# Shaping a Minibinder for a DUF4258 Protein

Our target was a DUF4258 domain-containing protein from Pseudomonadota: MDFSDAIFSEHAKSEAERRDIPEDVIRQCLSRPSLVRNVRSGRVVVQREIAFGDPPRHYLLRIFVDIDRSPPRVVTVYRTSKIAKYIGAP

Our starting binder was this 88-residue design: MARRYRRATEEEAEALERELRRIIREYFRENGIPPEYEPYYRRYIRWFRRKLREGVLSREEALEEFRANVENFPEMIDDAPEVFLPNP

A model of the two together, with the target as the first chain:
């Protein structure tokens, strides 16, 4: 699935900057997600593992996207070290 | 990027803030989230209030974006609680 046409809400832009998540990393995840999960009708979370920091450590980037509009809208983004919670499940 | 609207008055900003506080208190109550978490959202409420005063967001946009974000708060609190902490 490809969400590269999504636009960012103003709050999502602000949070990405505050959390030091580069826009190009977010756009790569939107265009080539590792996993897409339905959150509810009209909302998905778009996920991809990323390396971040010095030294680099593994995180899961989670991007919440409203798909019940055109274009889709990025609601927020964050990274978490709790990768197994989302992609290692039985 | 930022859209420009008429800059809201102080009265309009206060009205928005009251509504945002109401929205999050109702959400926490409906979902069994303890009210002591409310101070962690003060930064979010102040941010939306500021964007309304700056004409970056309309009232309708601010309400829409805030409501959309509140739904994600339980997972975000579990995954990355530092997102919600007050500035040091």

The site had two parts. A helical stretch of the target, including E10, H11, S14 and E15, met the binder's second helix. Beside it, strands and loops offered F64, V75 and Y78 among many arginines and lysines, facing the binder's acidic third helix and the following loop.

All structures and binding effects here were computed, and none has been tested experimentally. At each step, a script mutated the best design so far, which we'll call the reference.

## 1. Y44H, E64K, E71D

These three mutations ranked far lower than the starting design. Binder Y44 had touched target H11 and hydrogen-bonded to R19, while E64 had paired with target R69 and R73, and E71 with target R40 and R43. Lysine facing arginines was a plausible liability, but the variant could not be placed reliably, and no mutation was isolated.

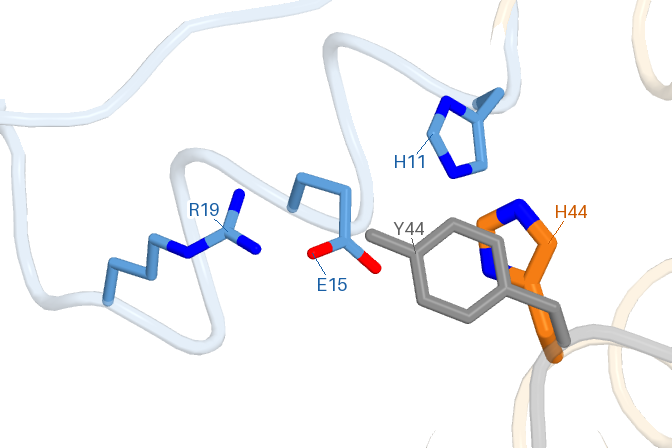
Y44H near target H11, E15 and R19, with the old side chain gray, the new one orange and target residues blue. Only one of the repeated predictions is pictured each time, with dashes for its possible hydrogen bonds; the text follows the consensus of the predictions, so the two can differ.

## 2. F48L, N72E, E75D

This combination was predicted to bind far worse. Binder F48 had rested against target H11, N72 had touched target F64 and hydrogen-bonded to R43, and E75 had paired with target R62. The variant's position was uncertain, so we couldn't tell which change mattered.

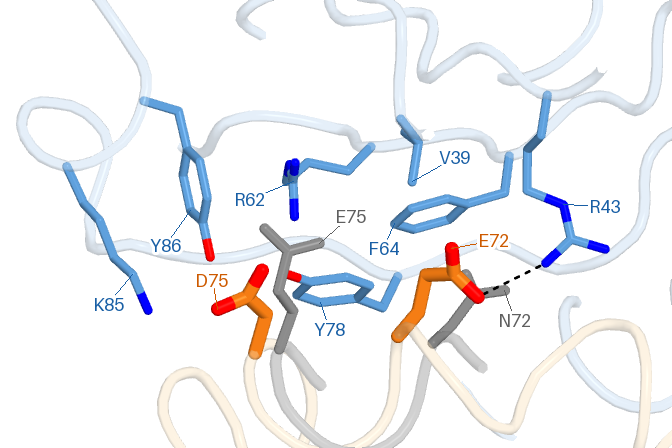
N72E and E75D with target R43, R62 and F64.

## 3. A2S, E65V, A68L

Here the modelled interaction got much weaker. Binder A2 had no lasting contact, but E65 had hydrogen-bonded to the target backbone at E10 and H11, which valine's side chain cannot do. Leucine might also have crowded the spot where A68 met target V75. Without a trustworthy complex, both ideas remained guesses.

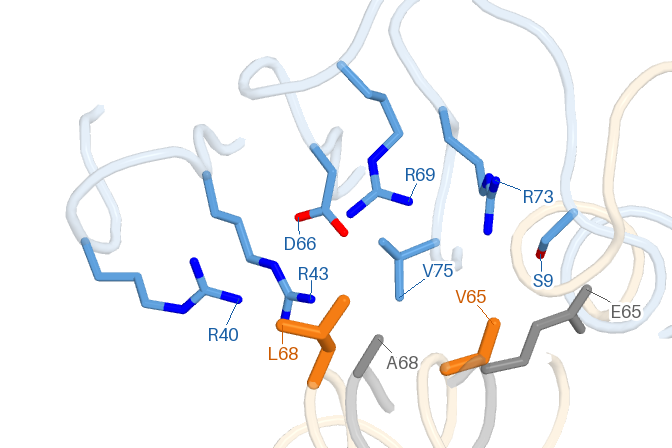
A68L and E65V, overlaid on the earlier pose, near target S9, R43 and V75.

## 4. R43K, E75K, D78S

The trio was inferior by the score. Each mutated binder position lost a salt bridge, to target E15, R62 and K85 respectively. The new K75 touched target Y86 but also brought a positive charge near K85. Poorer charge matching probably outweighed the contacts gained with target E10.

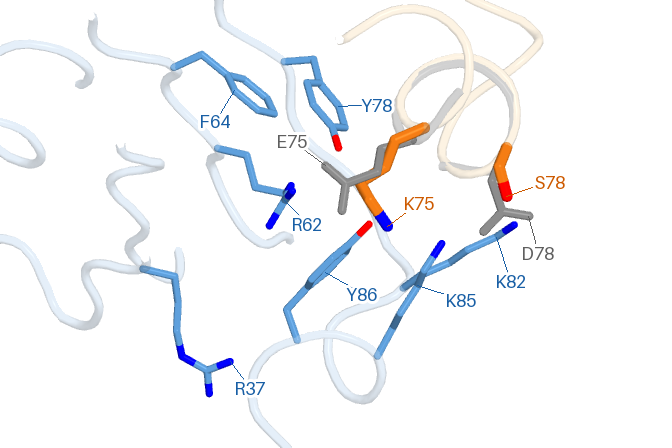
E75K and D78S with target R62, K82, K85 and Y86.

## 5. E64D

E64D was predicted to strengthen binding and became the reference. Aspartate kept the salt bridges to target R69 and R73 with a side chain one carbon shorter. Nearby, binder N69 gained a hydrogen bond to the backbone of target V75, although links to target R19 and R62 disappeared elsewhere. Perhaps the shorter acid let the third helix settle more snugly.

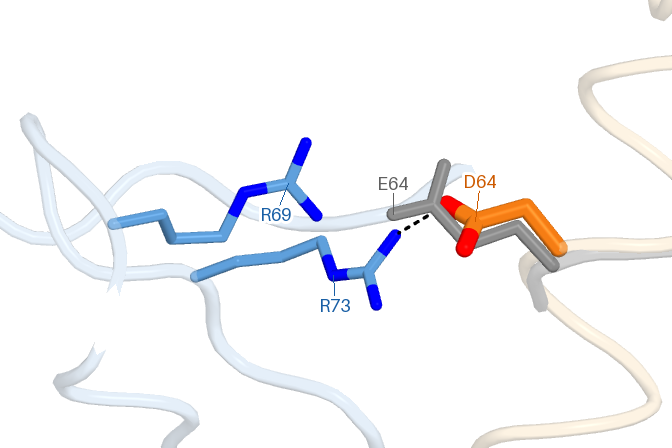
E64D beside target R69 and R73.

## 6. N69Y

With N69Y alone, the design ranked lower. Tyrosine gave up the backbone bond to target V75, instead touching H11 and T76 and hydrogen-bonding to R19. Binder E71, F73 and E75 each lost a contact, suggesting that the ring disturbed its neighbors in this setting.

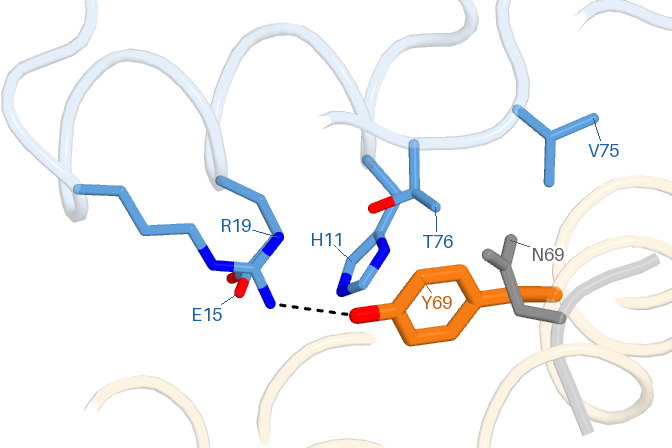
N69Y among target H11, R19, V75 and T76.

## 7. L57Y

L57Y was predicted to weaken binding. The leucine had leaned on target E10, whereas tyrosine touched and hydrogen-bonded to H11. Meanwhile, binder W47 lost its hold on target S14, so the new bond may have come at the expense of a more useful one.

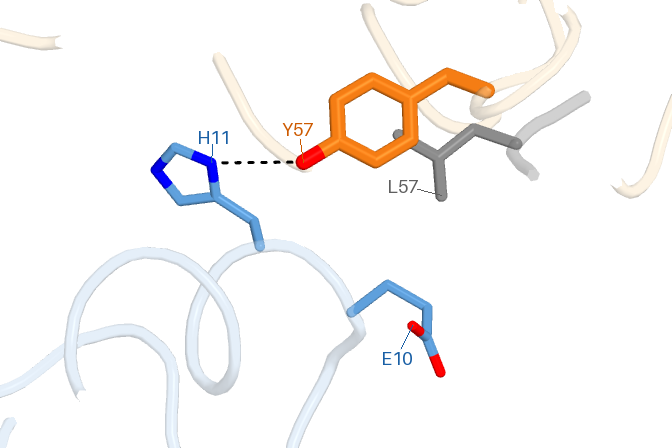
L57Y beside target E10 and H11.

## 8. F84V

The modelled interaction got weaker with F84V. The binder's phenylalanine had lain against target R19, but valine only grazed R18 and R19. An aromatic ring can cover much of an arginine side chain, and valine was probably too small to do so.

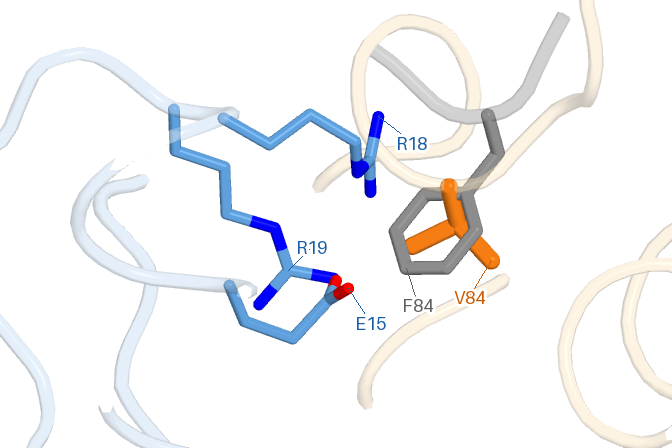
F84V near target E15, R18 and R19.

## 9. Y44S, N69Y, M76I

Together these were superior by the score, and all three joined E64D in the new reference. Binder S44 still touched target H11, Y69 met target H11 and T76, and I76 exchanged target T76 for F64 while keeping Y78.

Remember that N69Y had ranked lower alone. Shrinking residue 44 may have made room for the ring near target H11, or isoleucine may have suited the aromatic patch better. The step couldn't separate these possibilities.

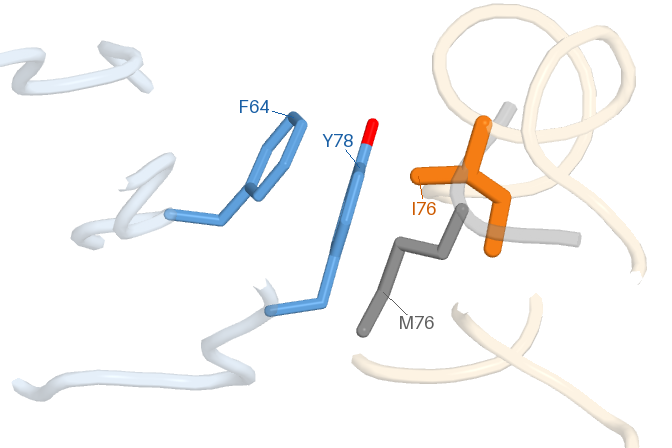
M76I with target F64 and Y78, the old binder overlaid on the new pose.

## 10. F48L, A68G, D79N

This set ranked far lower, and no dependable complex emerged. Binder F48 and A68 had touched target H11 and V75, and both became smaller. D79 had paired with target R62 and K82 and hydrogen-bonded to Y78 and Y86, and asparagine removed its charge. Any of these could have contributed.

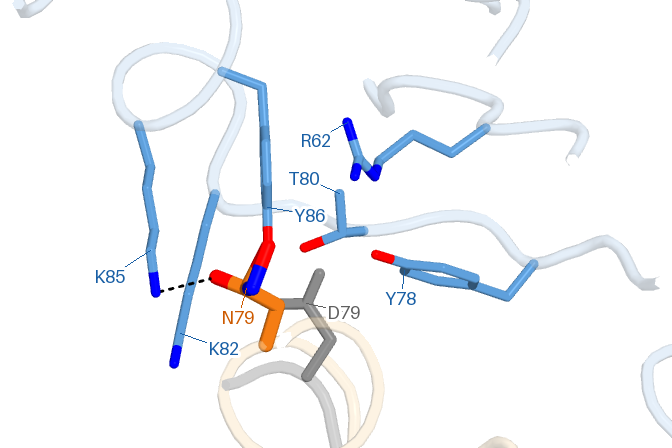
D79N among target R62, Y78, K82 and Y86.

## 11. E75D

E75D was predicted to bind worse. Aspartate still touched target F64, but lost V39 and the salt bridge to R62. This was the same shortening we saw at binder position 64, yet here the acid apparently needed its full reach.

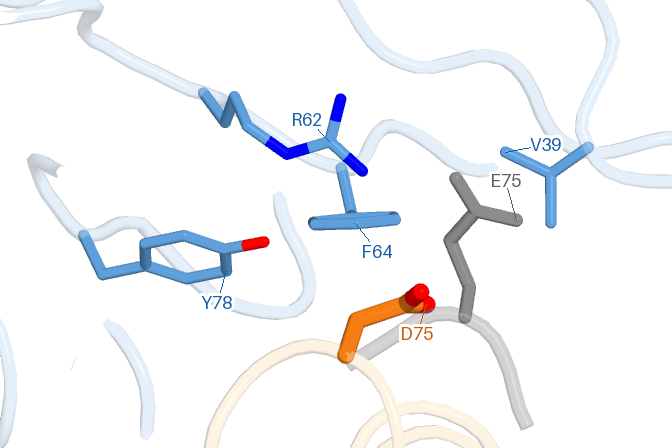
E75D with target V39, R62 and F64.

## 12. E65S

On its own, E65S made the modelled interaction much weaker, leaving the binder's placement unresolved. The glutamate had touched target S9 and E10 and hydrogen-bonded to the backbone of E10 and H11. Carboxylates suit the exposed amides at the start of a helix, and short, neutral serine probably couldn't fill that role.

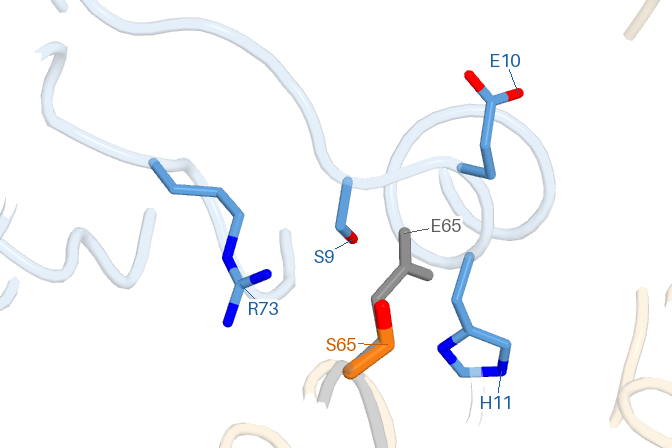
E65S, overlaid on the earlier pose, beside target S9, E10 and H11.

## 13. F48S

F48S was far inferior by the score. Serine lost the ring's contact with target H11, and distant salt bridges from binder D78 and D79 vanished too. The phenylalanine may therefore have helped position the binder as a whole.

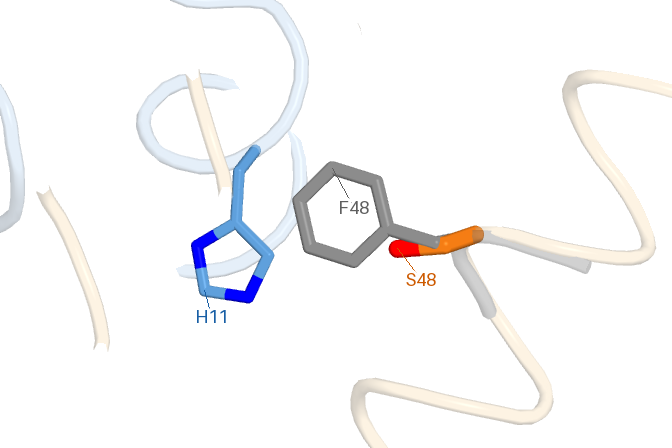
F48S beside target H11.

## 14. A68V, E82A, F84L

These mutations were predicted to weaken binding greatly. Binder A68 had sat against target V75, where valine added bulk. Alanine removed the side chain of E82, a residue that had touched target Y78 and hydrogen-bonded to T80, while F84 had only brushed target R19. The resulting model was too uncertain to identify a cause.

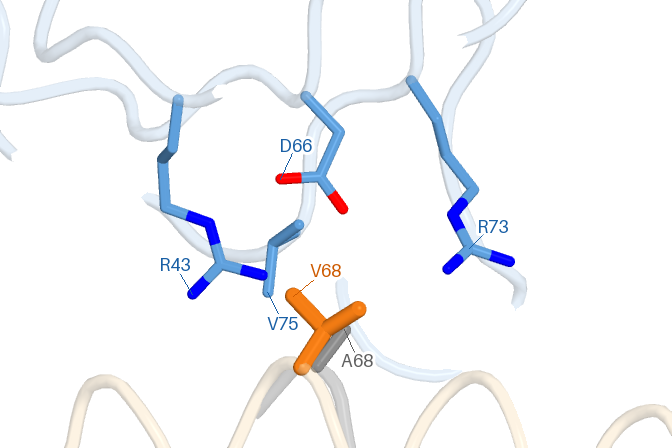
A68V, overlaid on the earlier pose, near target R43, D66 and V75.

## 15. W47H

The design carrying W47H ranked far lower. Tryptophan had spanned target E10, H11 and S14 and hydrogen-bonded to S14, while histidine reached only H11. The smaller ring evidently couldn't cover this helix face, and binder E82 lost several contacts as well.

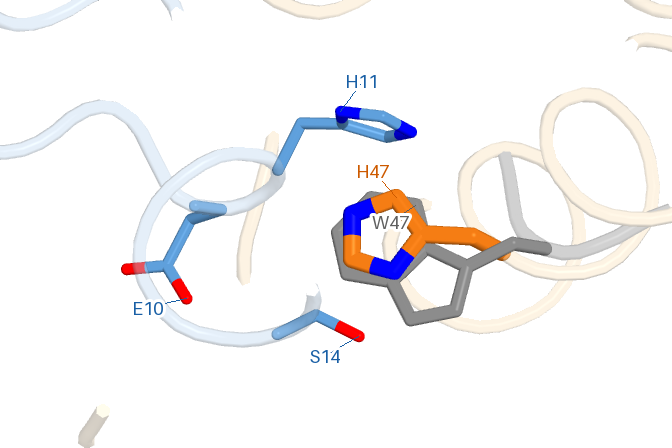
W47H against target E10, H11 and S14.

## 16. M1S, F48S, L85W

This variant was predicted to bind worse. Binder S1 hydrogen-bonded to target E10, which methionine had simply touched, but S48 again missed target H11, and W85 lost a backbone bond to target R18. The drop was smaller than with F48S alone, for reasons the contacts didn't settle.

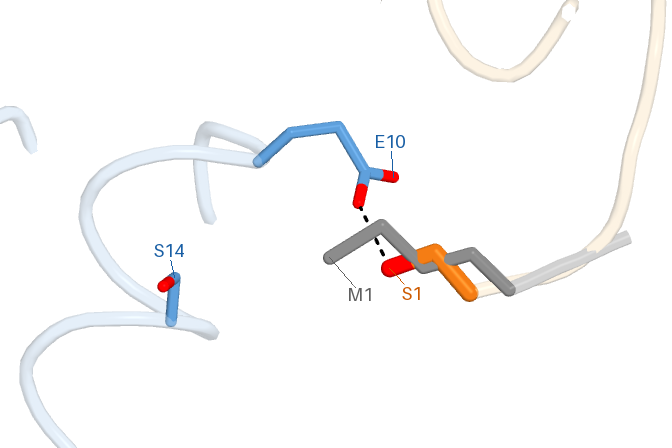
M1S near target E10 and S14.

## 17. D64T, D78H, N87S

The modelled interaction got far weaker with this group. Binder T64 lost the salt bridges to target R69 and R73, H78 lost the one to target K85, and S87 let go of target R18. Removing two acids opposite a basic surface was a likely cause, though neither was tested alone.

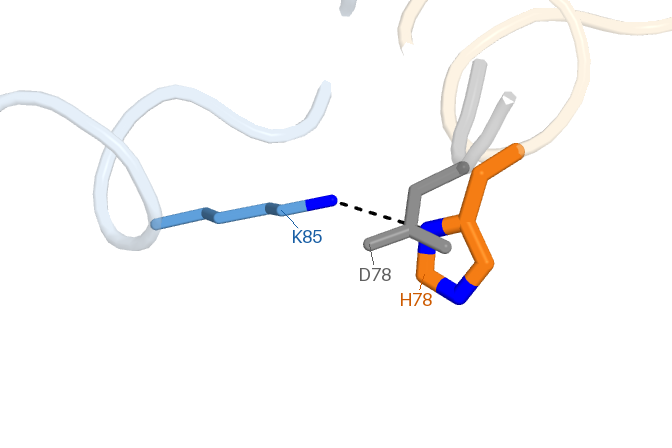
D78H beside target K85.

## 18. D64S, E65A, I76V

These changes proved far inferior by the score, with no reliable binding arrangement. They removed the binder acids serving target R69, R73 and the E10–H11 backbone, and trimmed the side chain against target F64 and Y78. Given step 12, losing E65 might have been enough.

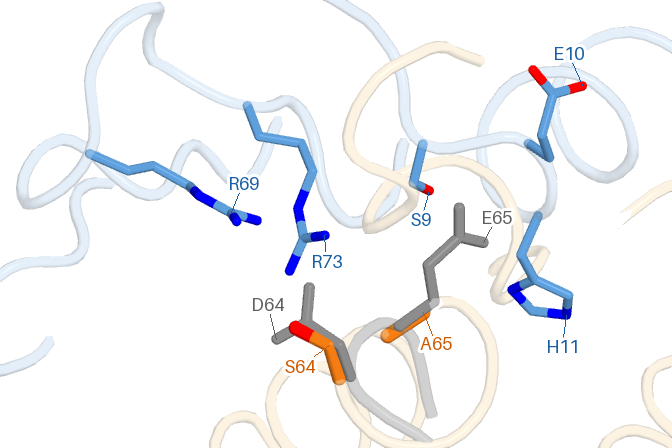
E65A and D64S, overlaid on the earlier pose, near target E10, H11, R69 and R73.

## 19. R43E, F48H, N87D

With these three, predicted binding weakened sharply. Binder R43 had paired with target E15 despite lying near R18, and glutamate engaged neither. Binder H48 still touched target H11, but D87 lost target R18. Adding acids was evidently not enough, even near an arginine.

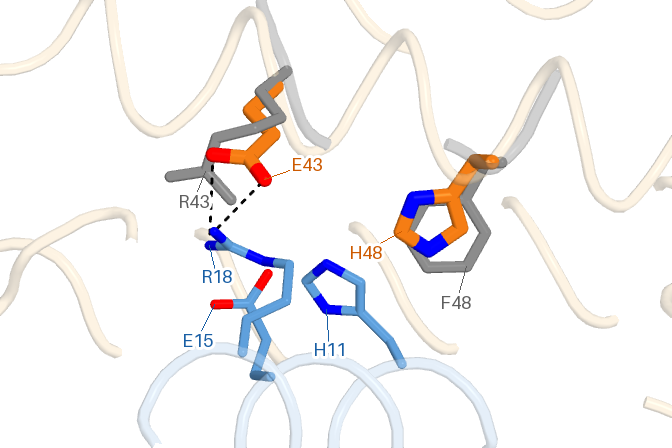
R43E and F48H with target H11, E15 and R18.

## What this target wants

The best design came from step 9 and ranked far higher than the start, with a confidently modelled interface. It carried Y44S, E64D, N69Y and M76I: MARRYRRATEEEAEALERELRRIIREYFRENGIPPEYEPYYRRSIRWFRRKLREGVLSREEALDEFRAYVENFPEIIDDAPEVFLPNP

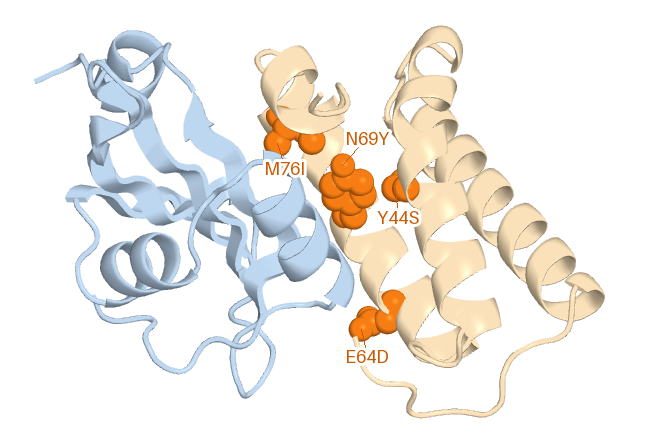
The final complex, with the target pale blue, the binder pale orange and side chains that differ from the start as orange spheres.

Against the target's helix, the predictions favored large aromatics at binder W47 and F48, and glutamate at 65 to meet the backbone. Single mutations at each were very costly. Binder L57 was preferred to tyrosine, and F84 to valine.

Against the basic surface, they favored acids of suitable length: aspartate at binder position 64 and glutamate at 75. Keeping binder D78 and D79, R43 opposite target E15, and the small A68 also looked sensible, though that evidence came from combined mutations. Binder S44, Y69 and I76 were favored as a set, with I76 on the target's aromatic patch.

The predictions argued against shrinking the aromatic anchors, neutralizing or reversing paired charges, and adding a bulky ring without considering its neighbors.